# Designing a minibinder against ribosomal protein L30

A small binder on a mixed polar and nonpolar surface has a chemical balance to strike. Covering nonpolar groups is favorable, but each polar group buried alongside them loses water and needs a new partner. Here that surface belongs to 50S ribosomal protein L30 from Candidatus Woesearchaeota, and the binder has 74 residues.

Target sequence: MADGEDQIAEIKKNLKEDKIVIGTKEVMRELQKGGLSKIFFASNPSAKTEGDISSYARVIGCPTEKLAIPNDELGTVCKKQFFISVVGIKK

Starting binder sequence: SLEENKAEIIAAVLELAASGEDRTIDFELEDSDGEPYPVRAIKEDGKITVWPDDEMEDAEELFRVAQETIAAVQ

Computed backbone of the complex, before any changes:
């Protein structure tokens, strides 16, 4: 299901389970270790962030999806007071 | 520089603290490579919050500085 509501529900579920990795630096670190099962981008990541993470995710075989919500709303979804461009779900 | 970015966050919080009304200040910080990153400082119902960008160098430290400054002015 690629419905935006299903994507947000998946993030919220994994956030409650402490399986969400937040932020560009942290997602890249976990991705390089092979510890992520999926990556979500906000609708408006920088080209550098999206390109770097997507390229590595393709090599590793980690699926990526792009949300319909921007980084300020994703920050709110994750209960953080900063813009979030990318989150990862831990294996 | 990190110190300059901290100073900008502090200035925004102080401006909001001095304000008699709710408002939003949008500004940019600059990383060590000169790349600009948006920050939003908000006063809503008298409560101040600051929203740095997760793509920014030292984002968590800058957020921590923001929270310390907010606590100091409330």
């Amino acid at each position: 299901m690629a419905d935006g509501e299903d994507q947000i529900a998946e993030i919220k579920k994994n956030l409650k389970e402490d399986k969400i990795v937040i932020g560009t630096k942290e997602v890249m670190r976990e991705l390089q270790k092979g510890g992520l099962s999926k990556i979500f981008f906000a609708s408006n990541p920088s080209a550098k962030t999206e390109g770097d993470i997507s390229s590595y995710a393709r090599v590793i075989g980690c699926p990526t999806e792009k949300l319909a919500i921007p980084n300020d709303e994703l920050g709110t979804v994750c209960k953080k007071q900063f813009f979030i461009s990318v989150v990862g779900i831990k294996k | 520089s990190l110190e300059e970015n901290k100073a900008e966050i502090i200035a925004a919080v102080l401006e909001l603290a001095a304000s008699g009304e709710d408002r939003t200040i949008d500004f940019e910080l600059e990383d060590s490579d000169g790349e600009p990153y948006p920050v939003r400082a908000i006063k809503e119902d008298g409560k101040i919050t600051v929203w740095p960008d997760d793509e920014m160098e030292d984002a968590e430290e800058l957020f921590r500085v923001a929270q310390e400054t907010i606590a100091a002015v409330q």

All structures and binding outcomes described here come from computational prediction, not from experiment. Each variant is built on the incumbent, the best design so far, and compared with it. Substitutions are always in the binder. The first incumbent is the starting design, which has no reliably predicted position on the target.

## The binder's sheet and its neighbors

The first variant changes arginine 40 to glycine in the second strand and glutamine 67 to histidine in the second helix. Computed binding goes down. Neither design docks convincingly, so contacts cannot explain the loss, and the substitutions are dropped.

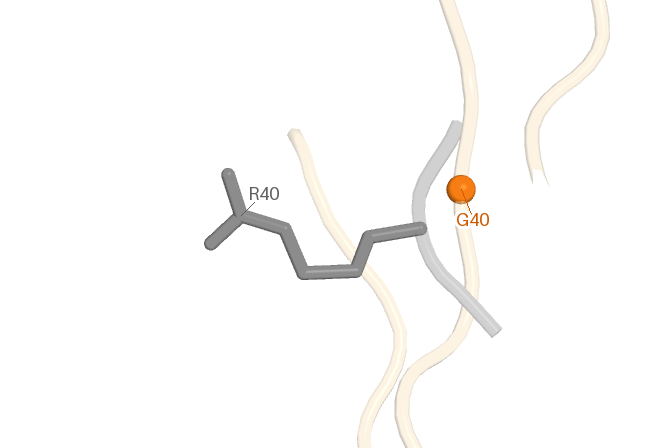
Arginine 40 to glycine, with no target residue near enough to draw; close-ups show the old side chain in gray, the new one in orange and target residues in blue. Throughout, dashed lines are the polar contacts of just the one model drawn; the description keeps to bonds found in a majority of the models.

Changing proline 38 to tyrosine in the second strand, together with aspartate 53 to valine in the third, also gives a poorer predicted binder. The placement remains uncertain, and neither substitution can be singled out.

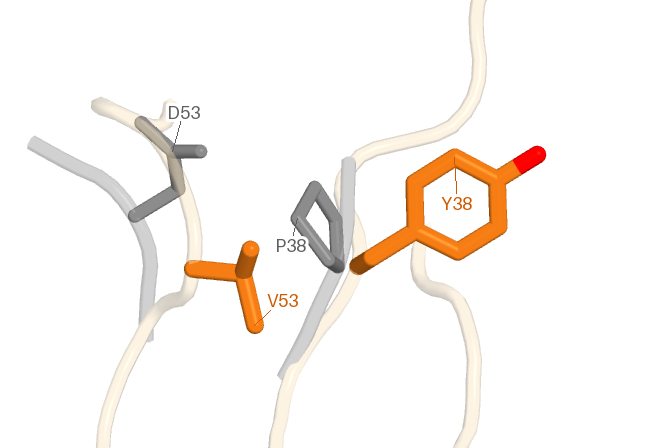
Proline 38 to tyrosine and aspartate 53 to valine, with no target residue close enough to show.

Glutamate 55 to serine, in the loop after the third strand, is predicted to weaken binding. A long acidic side chain becomes a short neutral one, but there is no dependable interface in which to trace the effect. The starting design stays the incumbent.

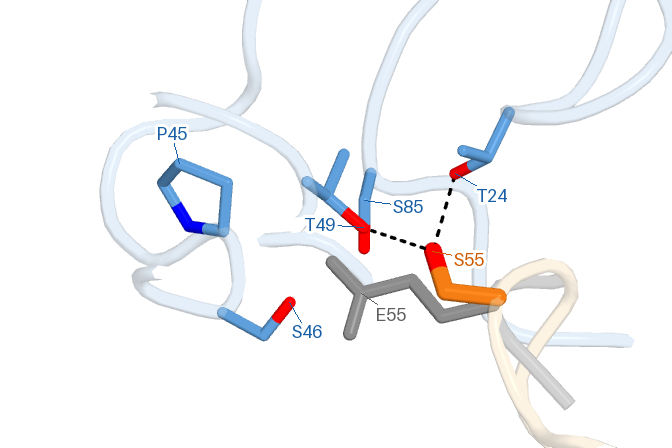
Glutamate 55 to serine, shown with target Thr24, Pro45, Ser46, Thr49 and Ser85.

Proline 52 to valine, in the third strand, brings a large predicted gain. The binder now takes up a defined position, with Val52 packing against target Phe82 and forming backbone-to-backbone hydrogen bonds with target Gln81 and Phe83. Proline has no backbone NH to donate, whereas valine has one and also favors an extended strand. The substitution plausibly frees this strand edge to pair with the target's backbone. This variant becomes the incumbent.

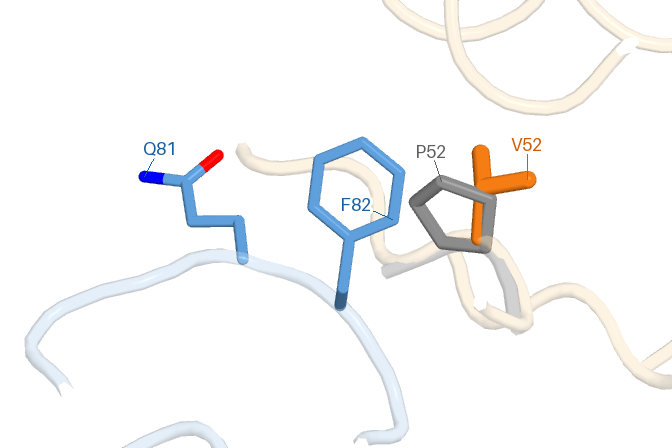
Proline 52 to valine beside target Gln81 and Phe82.

With tyrosine 37 to leucine, in the second strand, the design is predicted to bind more weakly. Neither side chain touches the target consistently, so the contacts leave the loss unexplained. Tyr37 is retained.

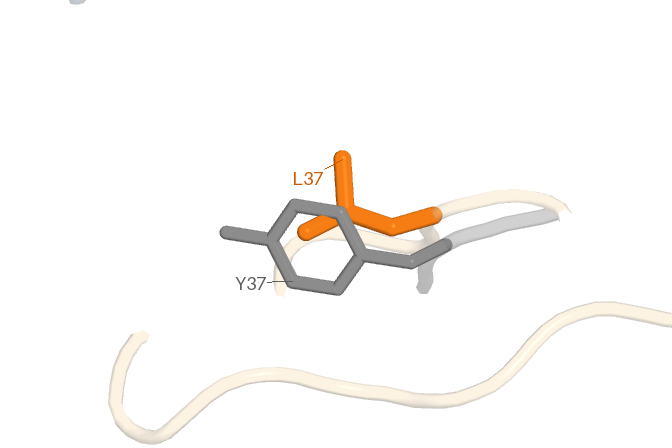
Tyrosine 37 to leucine, with no target residue within drawing range.

## The third strand, the following loop and the second helix

Aspartate 53 to glutamate sends computed binding sharply down. Binder Asp53 packs against target Phe83, while the glutamate variant has no reliable docking at all. The charge is unchanged, which suggests that the extra methylene is hard to accommodate beside the aromatic ring. The incumbent stands.

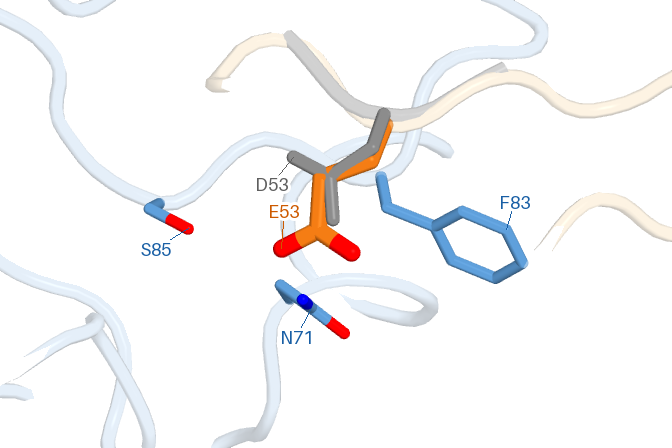
Aspartate 53 to glutamate with target Asn71, Phe83 and Ser85.

The next variant pairs aspartate 53 to serine with glutamate 57 to proline, in the loop. It is predicted to bind much more tightly. Ser53 only grazes target Phe82 and Phe83, and Pro57 keeps the backbone hydrogen bond that Glu57 makes to target Lys25. Nearby, binder Asp54 gains packing and a hydrogen bond with target Ser85, and binder Glu55 gains packing against target Ser46, although Val52 loses its backbone bond to target Gln81.

Serine may relieve crowding or the cost of burying a charge, and proline may stiffen the loop in a useful shape. Their contributions cannot be separated, and both pass into the new incumbent.

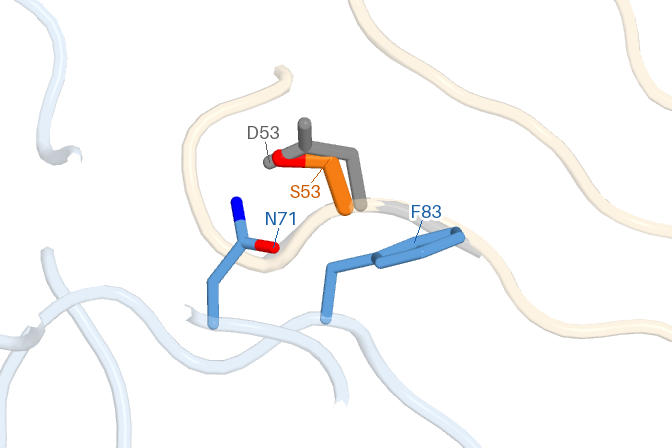
Aspartate 53 to serine with target Asn71 and Phe83.

Combining valine 50 to arginine in the third strand with methionine 56 to glutamate in the loop produces a large predicted loss. In the incumbent, the backbone of Val50 hydrogen-bonds to target Gln81, and Met56 brushes target Lys25. The variant no longer settles into a credible complex. Either new charge could disturb local packing that a nonpolar side chain had supported, and neither is kept.

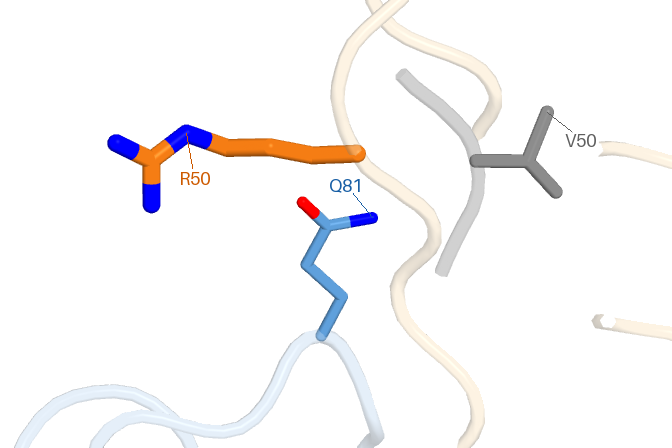
Valine 50 to arginine near target Gln81.

Valine 52 to isoleucine makes a poorer predicted binder. Ile52 still packs on target Phe82 and pairs with the backbone of Phe83, and it even recovers the backbone bond to Gln81. These contacts do not account for the decline, though the extra carbon may fit less comfortably. Valine stays.

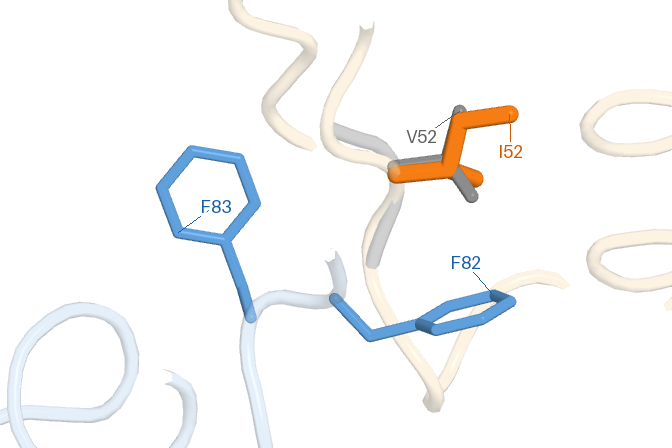
Valine 52 to isoleucine next to target Phe82 and Phe83.

Phenylalanine 63 to valine, in the second helix, is predicted to weaken binding greatly. Phe63 lies against both Gln81 and Phe82 of the target, whereas valine reaches only Phe82. Binder Val50 also loses its backbone hydrogen bond to Gln81. The large ring probably covers this patch and helps hold the glutamine against the binder's strand. Phe63 remains in the incumbent.

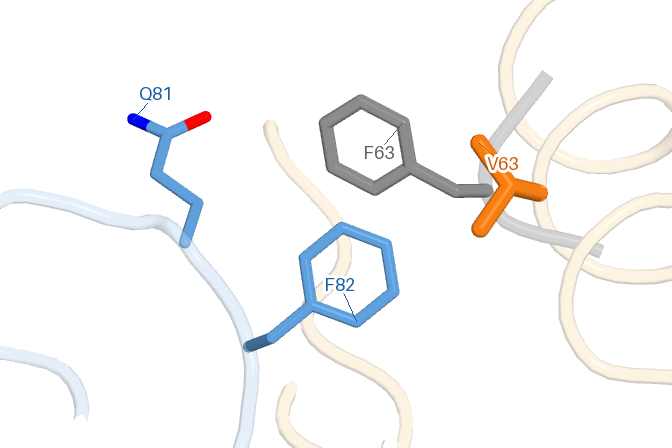
Phenylalanine 63 to valine with target Gln81 and Phe82.

## The helices and the second strand

Alanine 7 to arginine, in the first helix, leaves computed binding essentially unchanged. Neither residue has a lasting contact with the target, so the added charge has no evident partner there. It is not adopted.

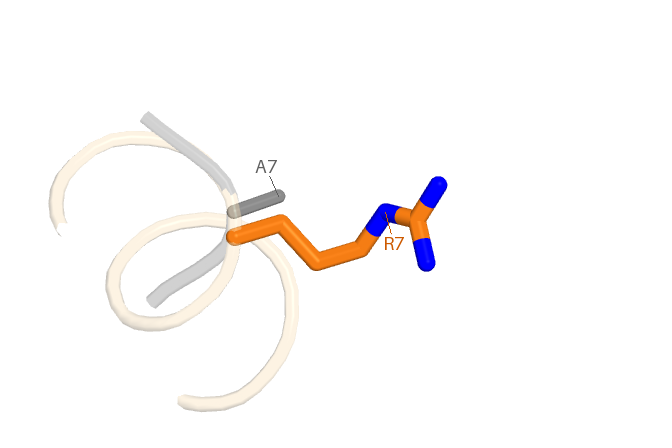
Alanine 7 to arginine, with no target residue near enough to appear.

Glutamate 35 to valine, in the second strand, makes little difference to predicted binding. Valine generally suits a strand, but neither it nor the glutamate engages the target steadily. The incumbent is unchanged.

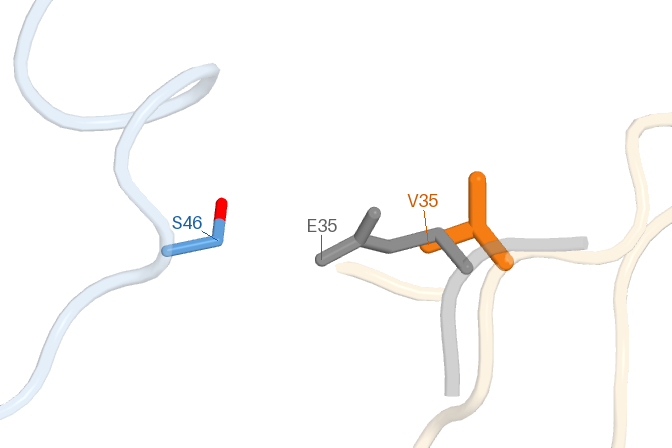
Glutamate 35 to valine near target Ser46.

For alanine 66 to glycine, in the second helix, the prediction is again about level. Glycine tends to destabilize helices, but this position makes no persistent target contact with either residue, and no cost to binding shows. Ala66 is kept.

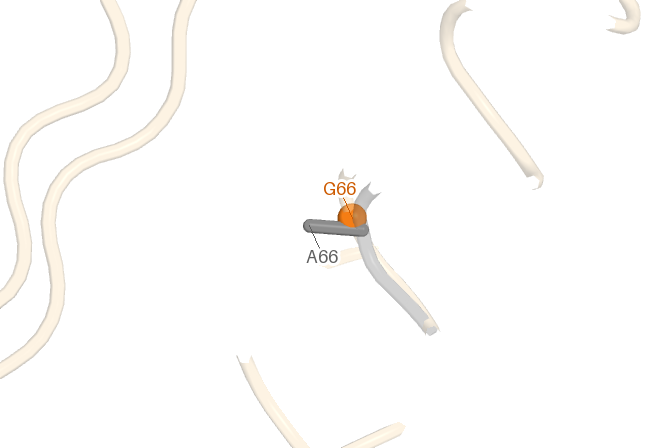
Alanine 66 to glycine, with no target residue in range of the close-up.

Glutamate 35 to valine and tyrosine 37 to leucine are then made together, and computed binding goes up. Where the old residues have no regular target contact, Val35 lightly touches target Ser46 and Lys48, and Leu37 lightly touches Ser46. Binder Asp54 gives up a hydrogen bond to target Ser85. The pair is carried forward in the new incumbent.

Alone, Val35 is neutral and Leu37 is a predicted loss, although that leucine variant predates Ser53 and Pro57. The two strand residues may fit better together, or leucine may benefit from the altered loop. Such faint contacts cannot settle which.

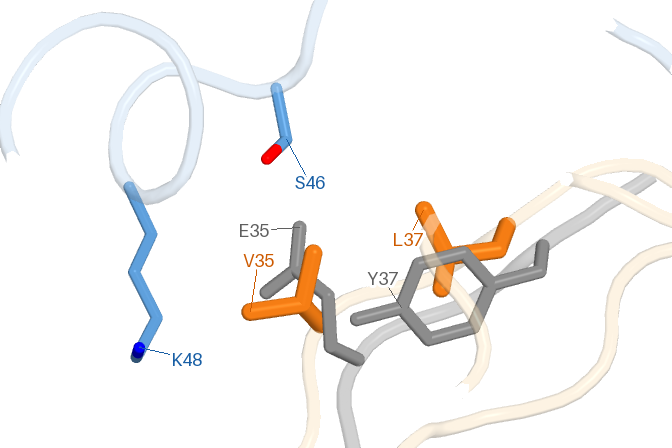
Glutamate 35 to valine and tyrosine 37 to leucine with target Ser46 and Lys48.

## Side chains of the sheet and loop

A variant with arginine 40 to phenylalanine and glutamate 55 to aspartate is a far poorer predicted binder. In the incumbent, Arg40 forms a salt bridge with target Asp72 and packs on Phe83. Glu55 packs against and hydrogen-bonds to target Ser46, Thr49 and Ser85, with a further bond to the Ser46 backbone. The variant has no trustworthy placement. Phenylalanine cannot make the salt bridge, and aspartate may be too short to reach the hydroxyl groups, so either could be responsible. Both are discarded.

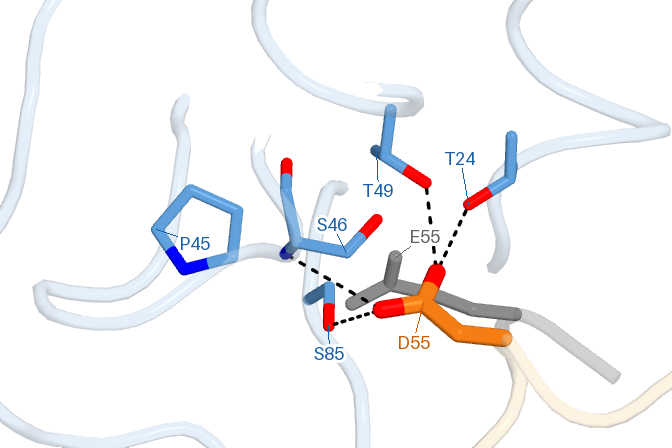
Glutamate 55 to aspartate among target Thr24, Pro45, Ser46, Thr49 and Ser85.

Leucine 37 to valine plus threonine 49 to serine, in the third strand, lowers computed binding steeply. Val37 loses leucine's light touch on target Ser46, and Ser49 only skims target Gln81, against which the threonine packs. Binder Glu55 also stops packing on the target's own Thr49. Binder Ser53 gains packing on target Phe83 and Asp54 regains a hydrogen bond to target Ser85, evidently without compensating. Trimming both side chains may loosen the fit, but their shares are unknown. The incumbent holds.

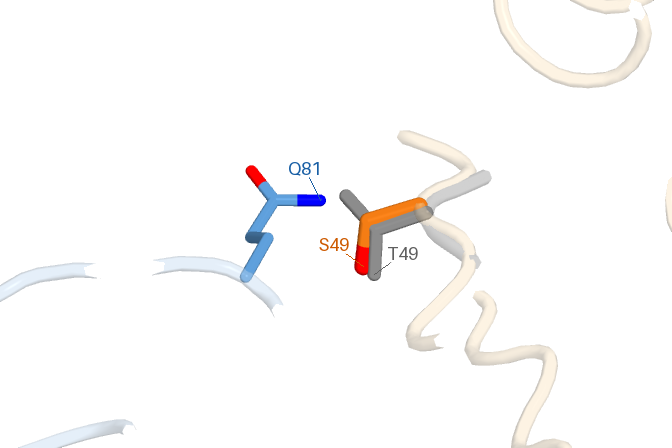
Threonine 49 to serine beside target Gln81.

Valine 52 to leucine results in a predicted loss. Leu52 keeps the backbone bond to target Phe83 but no longer packs on Phe82. Binder Val50 loses its bond to target Gln81, and binder Trp51 its packing on target Gly75. Asp54 regains a bond to target Ser85, and binder Glu60 is no longer close to the like-charged target Glu26, yet these do not offset the loss. With isoleucine also poorer, the position appears to have room for valine and little more.

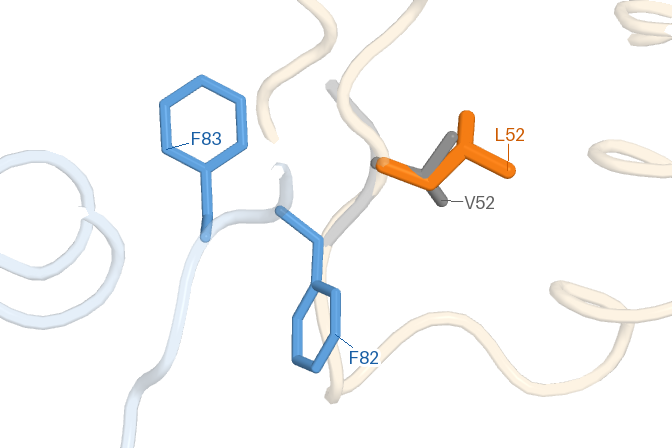
Valine 52 to leucine with target Phe82 and Phe83.

## The resulting interface

The best design overall carries five substitutions: glutamate 35 to valine, tyrosine 37 to leucine, proline 52 to valine, aspartate 53 to serine and glutamate 57 to proline. It is predicted to bind far more tightly than the starting design, with a confidently modelled interface.

Final binder sequence: SLEENKAEIIAAVLELAASGEDRTIDFELEDSDGVPLPVRAIKEDGKITVWVSDEMPDAEELFRVAQETIAAVQ

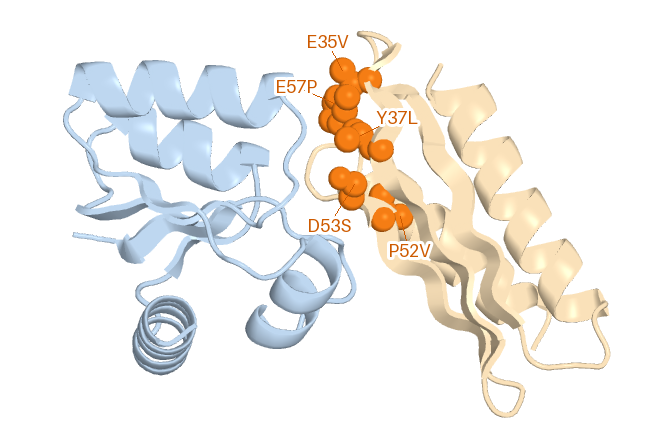
The final complex, with the target in pale blue, the binder in pale orange and side chains that differ from the start as orange spheres.

The predictions favor a binder that pairs a strand edge with the target's Gln81–Phe83 segment and covers its side chains. Binder position 52 needs a free backbone NH and a compact nonpolar side chain, with valine preferred over proline, isoleucine and leucine. Position 63 favors a large ring over valine. Binder Trp51 spans target Asp72, Gly75 and Gln81 through Phe83, while Pro38, Thr49 and Ala59 add packing, though none of these four is varied alone.

Around that core, the modelled interface uses polar groups with matching partners. Binder Glu55 reaches the hydroxyls of target Ser46, Thr49 and Ser85, and binder Asp54 bonds to target Thr24 and the backbones of Phe83 and Ser85. Salt bridges join binder Arg40 to target Asp72 and binder Asp33 to target Lys48. Ser53 with Pro57, and Val35 with Leu37, are favored as pairs.

The predictions argue against lengthening the acid at binder position 53, shortening the one at 55, or shrinking the ring at 63. They also disfavor adding charges at 50 and 56 together, and trimming 37 and 49 together.